Biochemist: How does an antibody grip a surface where long, charged arginine and lysine side chains sit among small nonpolar patches? That is the problem posed by this bacterial pyridoxamine 5'-phosphate oxidase N-terminal domain-containing protein.

The target sequence is: MRLKKPLERLFERERVCRVATAGLRGMPHLVPVCQVVAEGKIYFASGNDGRKALNLAANPRIAVTIDLYSDDWTHVKGVMVQGRARLHASGPRFRKIRALLYRKYPQYPREAALDESDSVVVEVTPTRVFTWGLGEPP

The starting Fv is: VH: EVQLQQSGAELVKPGASVKISCKASGYNFKKRLMNWVKQSRGKSLEWIGYILVADGATNYNQRFKGKATLTVDKSSSTAYIQLNSLTSEDSAVYYCARNPDLTPSGLDYWGQGTSVTVSS VL: DIVMTQTTSSLSASLGDRVTISCRASQDLFGFVNWYQQKPDGTVKLLLYYADELQSGVPSRFSGSGSGTDYSLTISNLEPEDIATYYCQQSFDLTPTFGGGTKLEIK

Predicted structure:
């Protein structure tokens, strides 16, 4: 499945989403990541020895969320995406997404350069999408 | 060059156990999954399970829980499958195979297979 | 478990033909389908992964397509070395499953 255009715009506009992973032992891991969207899929980078990458190597199921909190609870908004991950350690997909991440986050090449020796790009294919408060007109 | 070299054919009696080895070379064994696949004569391929070499975590096909045990020896870059309480239904070719990336996905390199024959 | 069905168990074709092998899943796989070639000597080789991505070293006459529950492997310009059994496999969930195989023979 591919994200619909309004959701693509939301994930591209927002600076951070939260990703949940768990390995075969089941302990949840939930952390913020810097994401980009391409071809209706969500992408982010990880250290190849990081907990996210180790979890996804054994269990490729992933959840991703963005929330837009408001003190007026009739205006709270968000999305949760359940998906299946692929990890790209090298090659054209790695380089394409690295370029997109570097464009969205100029801090990356300066402060946390993504290299094939130590990094992976995580590709999230959506399988189910849940939204709240996003039915409003653009 | 990635290679997976398996131990030789086994002829065993019902009720016995067998341990098959799979020696890996040409890649970083510690950072990958190792899979095992069964194929009975004239039948399809059947996935047995995998082991995450880094920490020994395993994921088994439910049909092989109690039958198969997956282990690794990191120092020799060798994966093992032990098959217990053998019956004629365990007669098959057993393959080791690895993934091309860090996730359970396609199996890009396969061992040559190890034939196990359980004599009746 | 996710069931993978290859309804054609055996297929005969002539050299130079275009051959299509089908695979159907019991649920949506979102493109997480792989294709394997097993030669008569038992050697197994990955041809395609993620439905349509060609494995390194595999000739370009092999291609894949499909989405949802329906996937196919196409061999264009069939060659003698393509005598083999072809398996689809889902790698979407934690218990990968294979199709029953399609044996390809040259007339």
């Amino acid at each position: 499945m591919r994200l619909k255009k309004p959701l693509e715009r939301l994930f591209e506009r927002e600076r951070v989403c939260r990703v949940a992973t768990a390995g075969l032992r089941g302990m949840p891991h939930l952390v913020p990541v810097c994401q980009v969207v391409a071809e209706g899929k969500i992408y982010f980078a990880s250290g190849n020895d990081g907990r996210k990458a180790l979890n996804l190597a054994a269990n490729p199921r992933i959840a991703v969320t963005i929330d837009l909190y408001s003190d007026d609870w009739t205006h709270v908004k968000g999305v949760m995406v359940q998906g299946r991950a692929r990890l790209h350690a090298s090659g054209p997909r790695f380089r394409k997404i690295r370029a997109l991440l570097y464009r969205k986050y100029p801090q990356y090449p300066r402060e946390a350069a993504l290299d094939e020796s130590d990094s992976v790009v995580v590709e999230v294919t959506p399988t189910r999408v849940f939204t709240w408060g996003l039915g409003e007109p653009p | 060059e990635v290679q997976l070299q398996q131990s030789g054919a086994e002829l065993v009696k019902p009720g016995a156990s067998v341990k098959i080895s799979c020696k890996a070379s040409g890649y970083n064994f510690k950072k990958r999954l190792m899979n095992w696949v069964k194929q009975s004569r004239g039948k399809s391929l059947e996935w047995i399970g995998y082991i995450l070499v880094a920490d020994g975590a395993t994921n088994y096909n439910q049909r092989f829980k109690g039958k198969a045990t997956l282990t690794v020896d990191k120092s020799s870059s060798t994966a093992y499958i032990q098959l217990n309480s053998l019956t004629s239904e365990d007669s098959a070719v057993y393959y080791c195979a690895r993934n091309p990336d860090l996730t359970p996905s396609g199996l890009d390199y396969w061992g040559q297979g190890t034939s196990v024959t359980v004599s009746s | 478990d996710i069931v993978m069905t290859q309804t054609t168990s055996s297929l005969s074709a002539s050299l130079g033909d275009r051959v299509t092998i089908s695979c159907r899943a019991s649920q949506d796989l979102f493109g997480f389908v792989n294709w394997y070639q097993q030669k008569p000597d038992g050697t197994v080789k990955l041809l395609l992964y993620y439905a349509d991505e060609l494995q390194s070293g595999v000739p370009s006459r092999f291609s894949g397509s499909g989405s949802g529950t329906d996937y196919s492997l196409t061999i264009s310009n069939l060659e003698p070395e393509d005598i083999a059994t072809y398996y689809c496999q889902q790698s979407f969930d934690l218990t990968p499953t294979f199709g029953g195989g399609t044996k390809l023979e040259i007339k």

Structural biologist: It needs both polar partners and close packing. All structures and binding changes here are computed, with no laboratory measurement behind them. Numbering is sequential along each chain, and antibody residues carry VH or VL; all others are the target's.

Biochemist: The first step combines VH D101E and VH T103S in CDR-H3 with VL F30H in CDR-L1. What happens?

Structural biologist: The trio is predicted to improve binding and becomes the current lead. VL F30 packs against M1 and T127; histidine keeps the T127 contact and hydrogen-bonds to the M1 backbone. VH E101 grazes A89 instead of L87, while VH S103 gives up the threonine's packing on L87. The hydrogen bond may help, but no mutation can be credited alone.

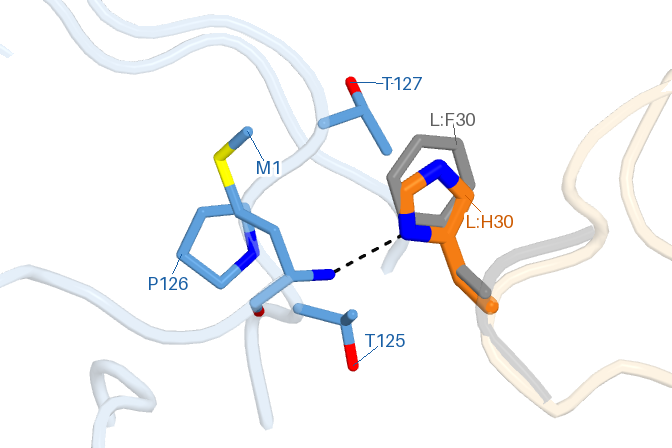
VL F30H near target M1 and T127, with the old side chain gray, the new one orange and target residues blue. The close-ups each come from a single predicted structure, whose polar contacts are dashed; the text follows the consensus of the predictions, so the two can differ.

Biochemist: What about VH D55E in CDR-H2 with VL S91T in CDR-L3?

Structural biologist: That pair is predicted to bind far worse. The longer glutamate forms a salt bridge with R51 where aspartate has no steady contact, and VL T91 keeps the backbone hydrogen bond to R84. However, VH L102 loses its packing on L87. A new salt bridge does not guarantee a net gain.

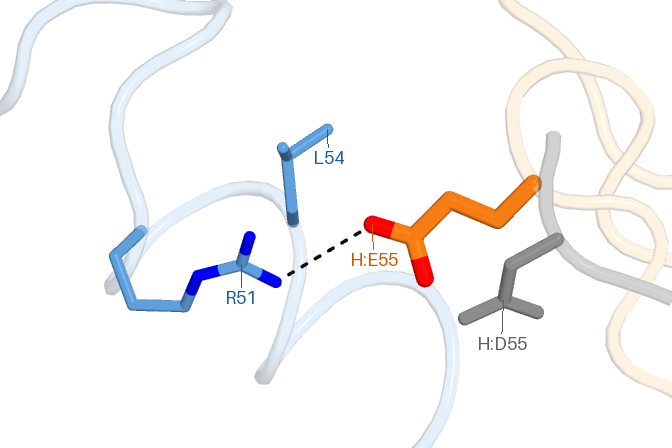
VH D55E beside target R51 and L54.

Biochemist: And VH P104L in CDR-H3, with VL F32L in CDR-L1 and VL Y50D in CDR-L2?

Structural biologist: They are predicted to impair binding severely, leaving no reliable pose. In the current lead, VH P104 rests on A57 and P60, VL F32 lies against R84, R86 and T125, and VL Y50 packs on R86 while hydrogen-bonding to K41. Aromatic rings offer broad faces for arginine to lie on, so removing both may be costly.

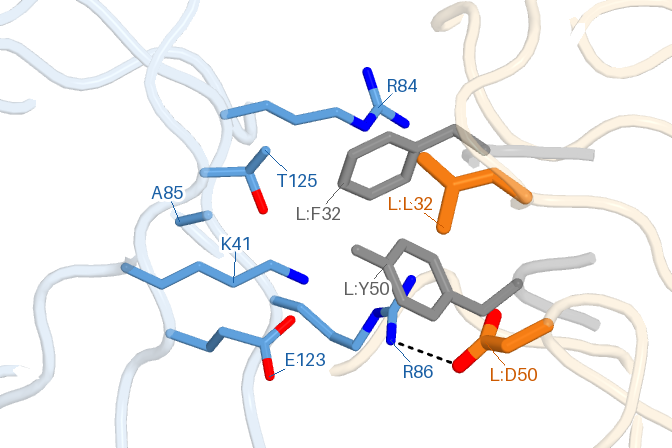
VL F32L and VL Y50D near target K41, R84 and R86.

Biochemist: Suppose the proline stays, and VL F32L comes with VL Y50H?

Structural biologist: This too is predicted to bind far worse, with no dependable placement. Leucine lacks a flat face, and histidine may be too short to reach K41, though their effects cannot be separated.

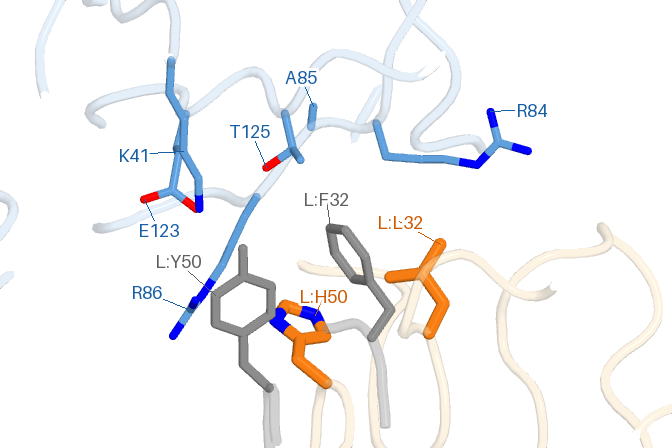
VL F32L and VL Y50H near target K41, R84 and R86.

Biochemist: What does VL F92Y do in CDR-L3?

Structural biologist: It is predicted to impair binding sharply. The phenylalanine packs against R84 and T127, and its backbone hydrogen-bonds to R84. There may be no room for an added hydroxyl, but the variant's pose is too uncertain to tell.

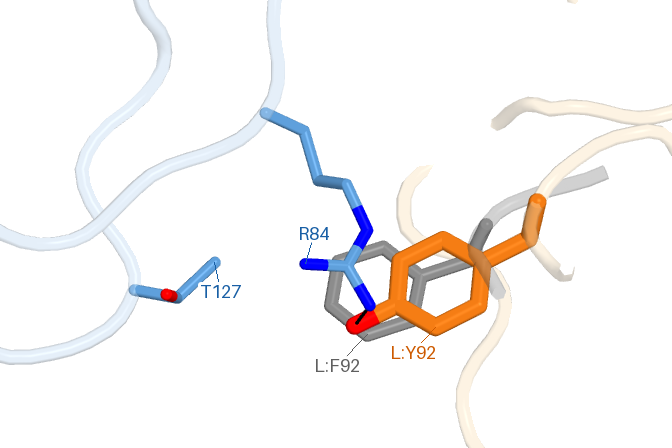
VL F92Y beside target R84 and T127.

Biochemist: How about VH L33N in CDR-H1?

Structural biologist: The variant is predicted to bind much worse and cannot be placed with confidence. Leucine covers A58 on a target helix, and a polar amide is probably a poor partner for that methyl group.

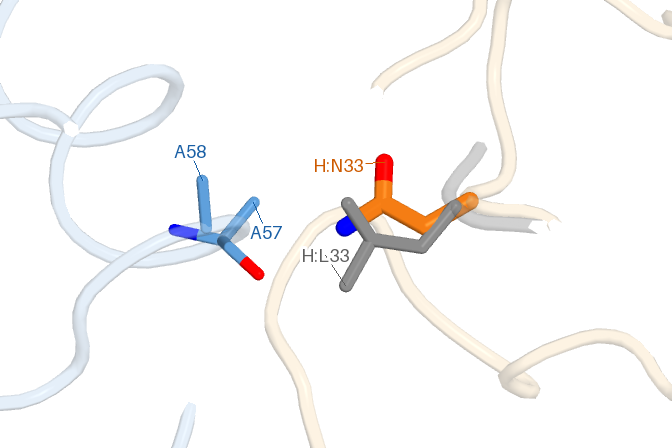
VH L33N laid onto the earlier design's pose, near target A57 and A58.

Biochemist: And VH Y50F in CDR-H2 together with VL Y50W?

Structural biologist: Together they are predicted to impair binding greatly, and no trustworthy pose emerges. VH Y50 packs on L24 and hydrogen-bonds to the A58 backbone, while VL Y50 bonds to K41. Both replacements stay aromatic but lack the hydroxyl, and tryptophan adds bulk. Either could be responsible.

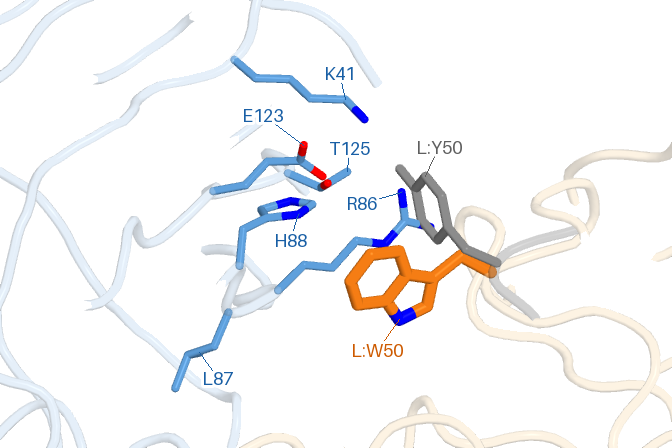
VL Y50W among target K41, R86, E123 and T125.

Biochemist: What about VL Y50E, an acid beside those basic residues?

Structural biologist: It is predicted to bind far worse. Glutamate packs on R86 and forms a salt bridge with it, but loses the K41 bond and approaches the like-charged E123. VL F32 also loses its packing on R86, and VL E53 in CDR-L2 its salt bridge there. The new pairing seems to displace existing ones.

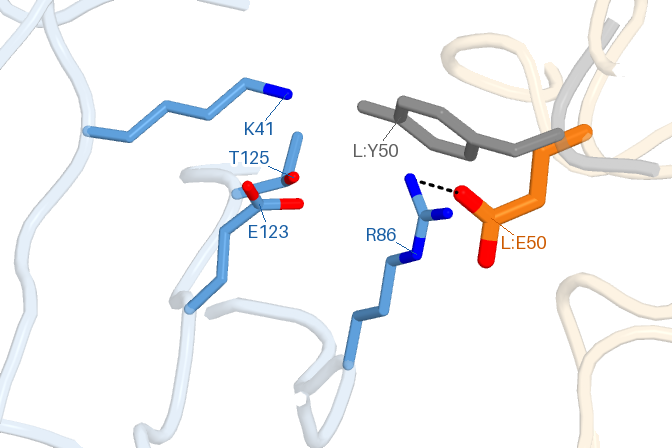
VL Y50E near target K41, R86 and E123.

Biochemist: How does VL F32Y fare alone?

Structural biologist: Tyrosine is predicted to impair binding heavily, with no convincing pose. The phenylalanine fits against R84, R86 and T125, so I suspect that aromatic character is insufficient and the exact shape matters.

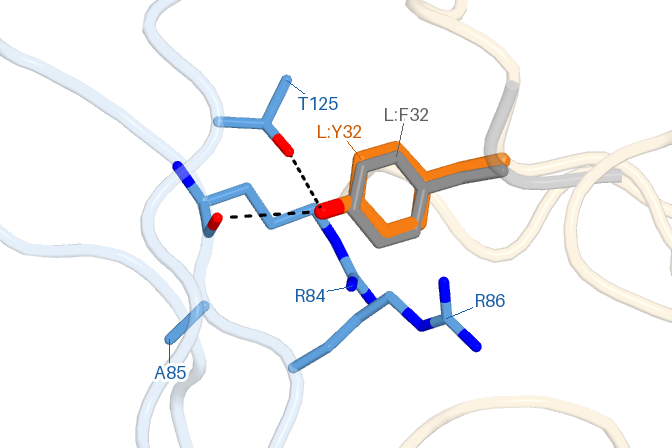
VL F32Y beside target R84, R86 and T125.

Biochemist: And a positive charge, with VL Y50R?

Structural biologist: That is predicted to bind far worse, again without a reliable pose. Arginine would put like charge beside K41 and R86, the tyrosine's partners. Since glutamate also fares poorly, the position seems to favor a neutral ring with a hydroxyl.

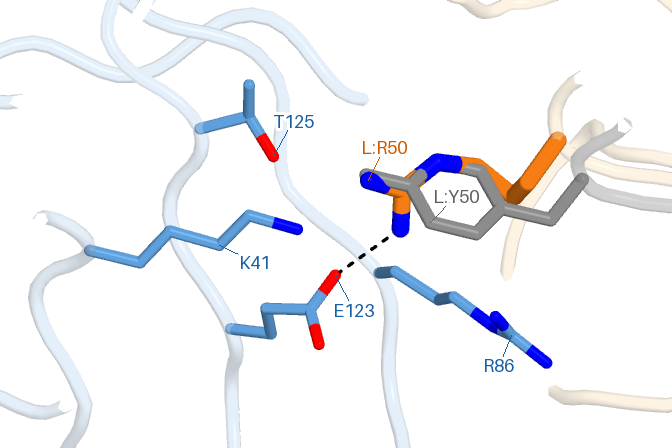
VL Y50R near target K41, R86 and E123.

Biochemist: What comes of VH L52F in CDR-H2 with VL A51T in CDR-L2?

Structural biologist: These are predicted to improve binding, and both join the current lead. Leucine only brushes A58, whereas phenylalanine packs on A57 and A58. VH P104 also picks up a backbone hydrogen bond to R84. VL position 51 has no steady contact either way. Better coverage of the helix is plausible as a cause, though the threonine could act indirectly.

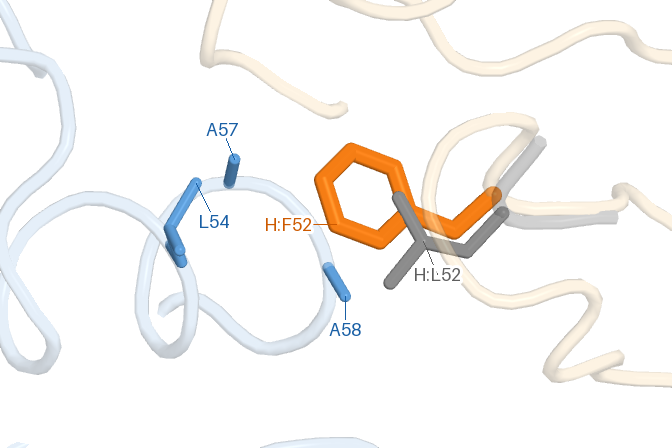
VH L52F beside target L54, A57 and A58.

Biochemist: And VH A57V, in the same CDR-H2 loop?

Structural biologist: Valine is predicted to bind much worse. Alanine packs on L24, and valine touches both L24 and R25, so the contacts do not explain the loss. Its branched side chain may crowd the loop.

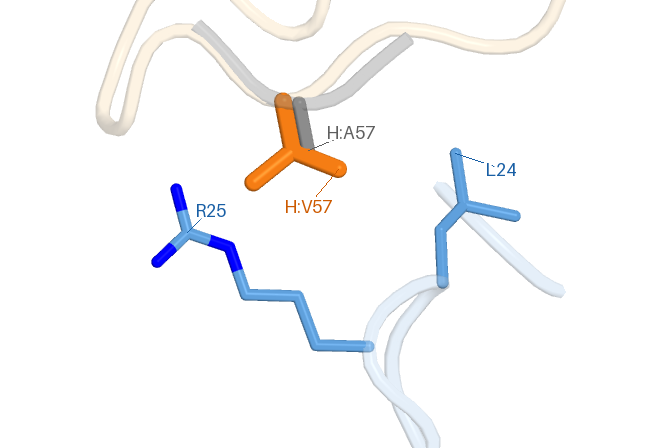
VH A57V beside target L24 and R25.

Biochemist: What about VH P100V in CDR-H3?

Structural biologist: It is predicted to improve binding greatly, giving a new current lead. Neither residue touches the target steadily, but VH E101 gains a salt bridge with R86 and VH S103 now packs on A57. Meanwhile VH L102 leaves N48 and A57, and VL F32 leaves T125. Proline restricts the backbone, so replacing it may let the loop settle more favorably.

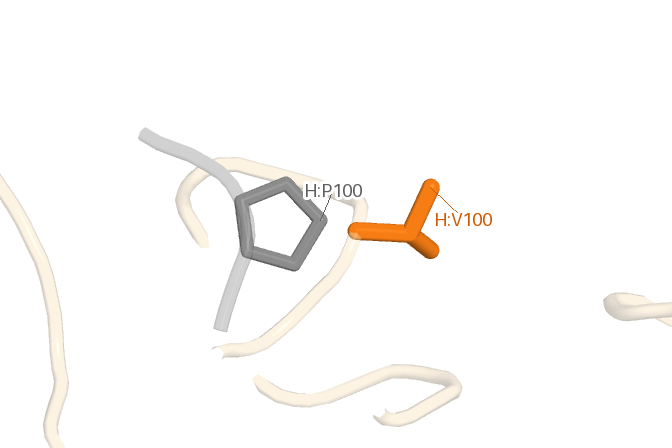
VH P100V, with no target residue close enough to be drawn.

Biochemist: How does VH F52P with VL F32I compare?

Structural biologist: The pair is predicted to bind worse. VH F52 covers L54, A57 and A58, while proline touches L24 and A58. VL I32 keeps R84 but loses R86. VH D55 loses a backbone hydrogen bond to R25, and VL Y50 its bond to K41. These losses apparently outweigh a salt bridge from VH K31 to D49 and new VH E101 packing on R86.

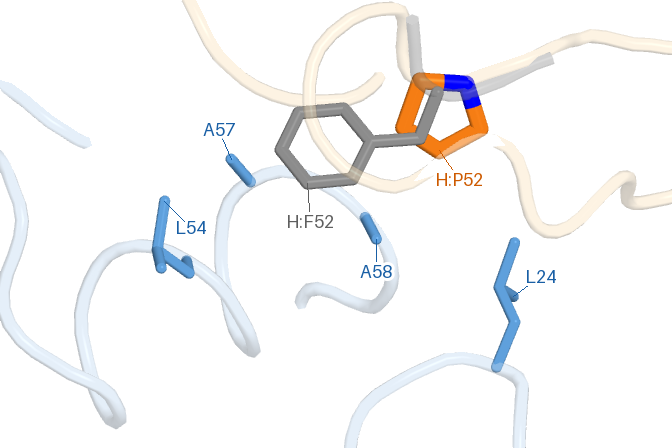
VH F52P near target L24, L54, A57 and A58.

Biochemist: And VL F32I, VL Y50F and VL F92P together?

Structural biologist: They are predicted to impair binding drastically, leaving the pose unresolved. This removes two rings that lie against R84 and the hydroxyl that reaches K41, so the damage may be shared.

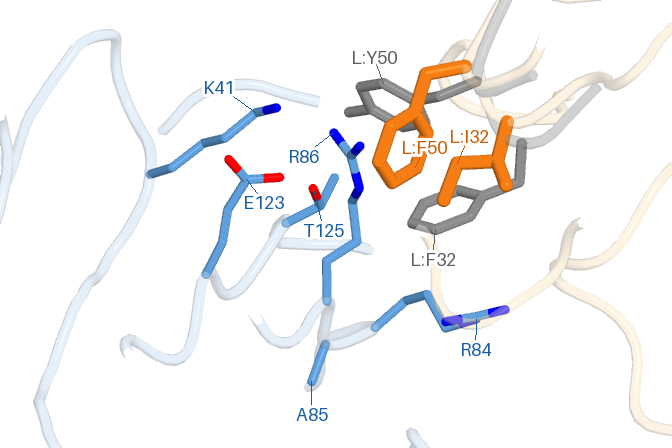
VL F32I and VL Y50F laid onto the earlier design's pose, near target K41, R84 and R86.

Biochemist: What does VH T58S do in CDR-H2?

Structural biologist: Predicted binding is essentially unchanged, and the current lead stays. Either residue only skims L24, so the methyl group seems dispensable. New packing of VH A57 on R25 and VL H30 on T125 brings no clear benefit.

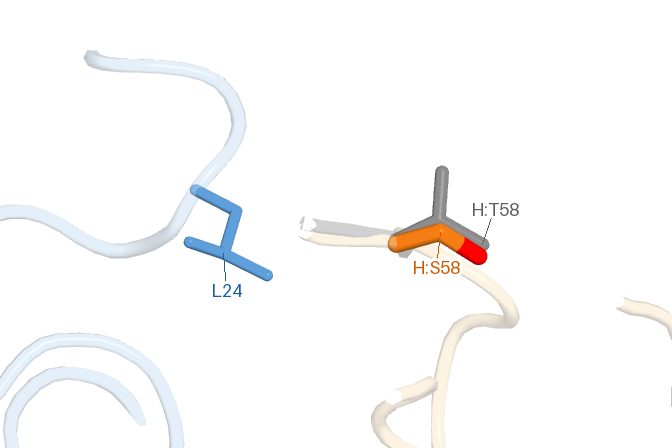
VH T58S near target L24.

Biochemist: And VH D55P with VL F32L?

Structural biologist: That combination is predicted to bind far worse. In the current lead, VH D55 holds R25 through a salt bridge and a backbone hydrogen bond; proline makes no steady contact. VL L32 keeps R84 but loses R86. Although VH E101 gains packing on R86, VH A57 leaves L24 and VL Y50 loses its K41 bond. That bond also disappears in the earlier step pairing VL I32 with VH P52, hinting that VL F32 helps position the tyrosine.

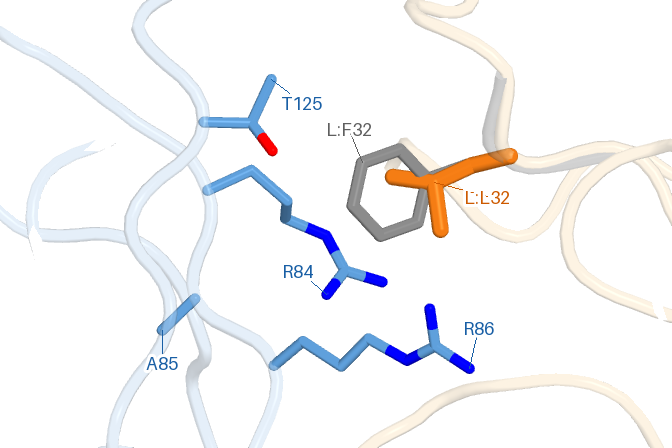
VL F32L beside target R84, R86 and T125.

Biochemist: Which design comes out best overall?

Structural biologist: The one carrying VH L52F, VH P100V, VH D101E, VH T103S, VL F30H and VL A51T. It is predicted to bind far better than the start, with a confidently modelled interface.

Its sequence is: VH: EVQLQQSGAELVKPGASVKISCKASGYNFKKRLMNWVKQSRGKSLEWIGYIFVADGATNYNQRFKGKATLTVDKSSSTAYIQLNSLTSEDSAVYYCARNVELSPSGLDYWGQGTSVTVSS VL: DIVMTQTTSSLSASLGDRVTISCRASQDLHGFVNWYQQKPDGTVKLLLYYTDELQSGVPSRFSGSGSGTDYSLTISNLEPEDIATYYCQQSFDLTPTFGGGTKLEIK

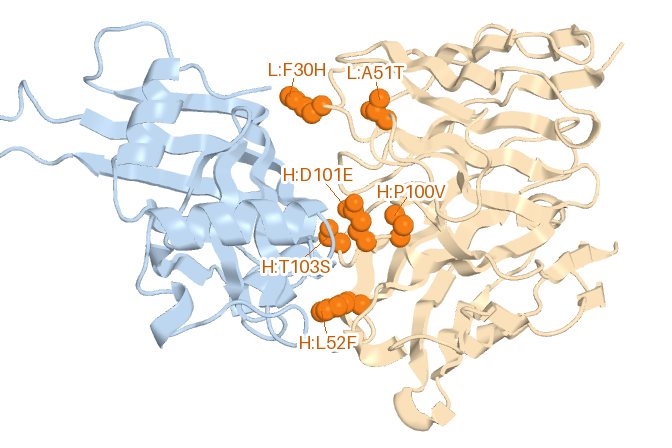
The final complex, with the target pale blue, the binder pale orange and side chains that differ from the start as orange spheres.

Biochemist: So what does this target want from a binder?

Structural biologist: The predictions favor aromatic rings against the arginines on its strands: VL F32 on R84 and R86, VL F92 on R84, and VL Y50 on R86 with a hydrogen bond to K41. Acids at VL E53 and VH E101 pair with R86, VH D55 pairs with R25, and VL H30 bonds to the M1 backbone. At the helix, they favor nonpolar cover from VH F52 and VH L33, with VH Y50 bonding to the A58 backbone. VH position 57 does better small, and VH position 100 as valine rather than proline.

They disfavor either charge at VL position 50, added hydroxyls on VL F32 or VL F92, a polar amide at VH position 33, and new salt bridges that come at the expense of existing packing.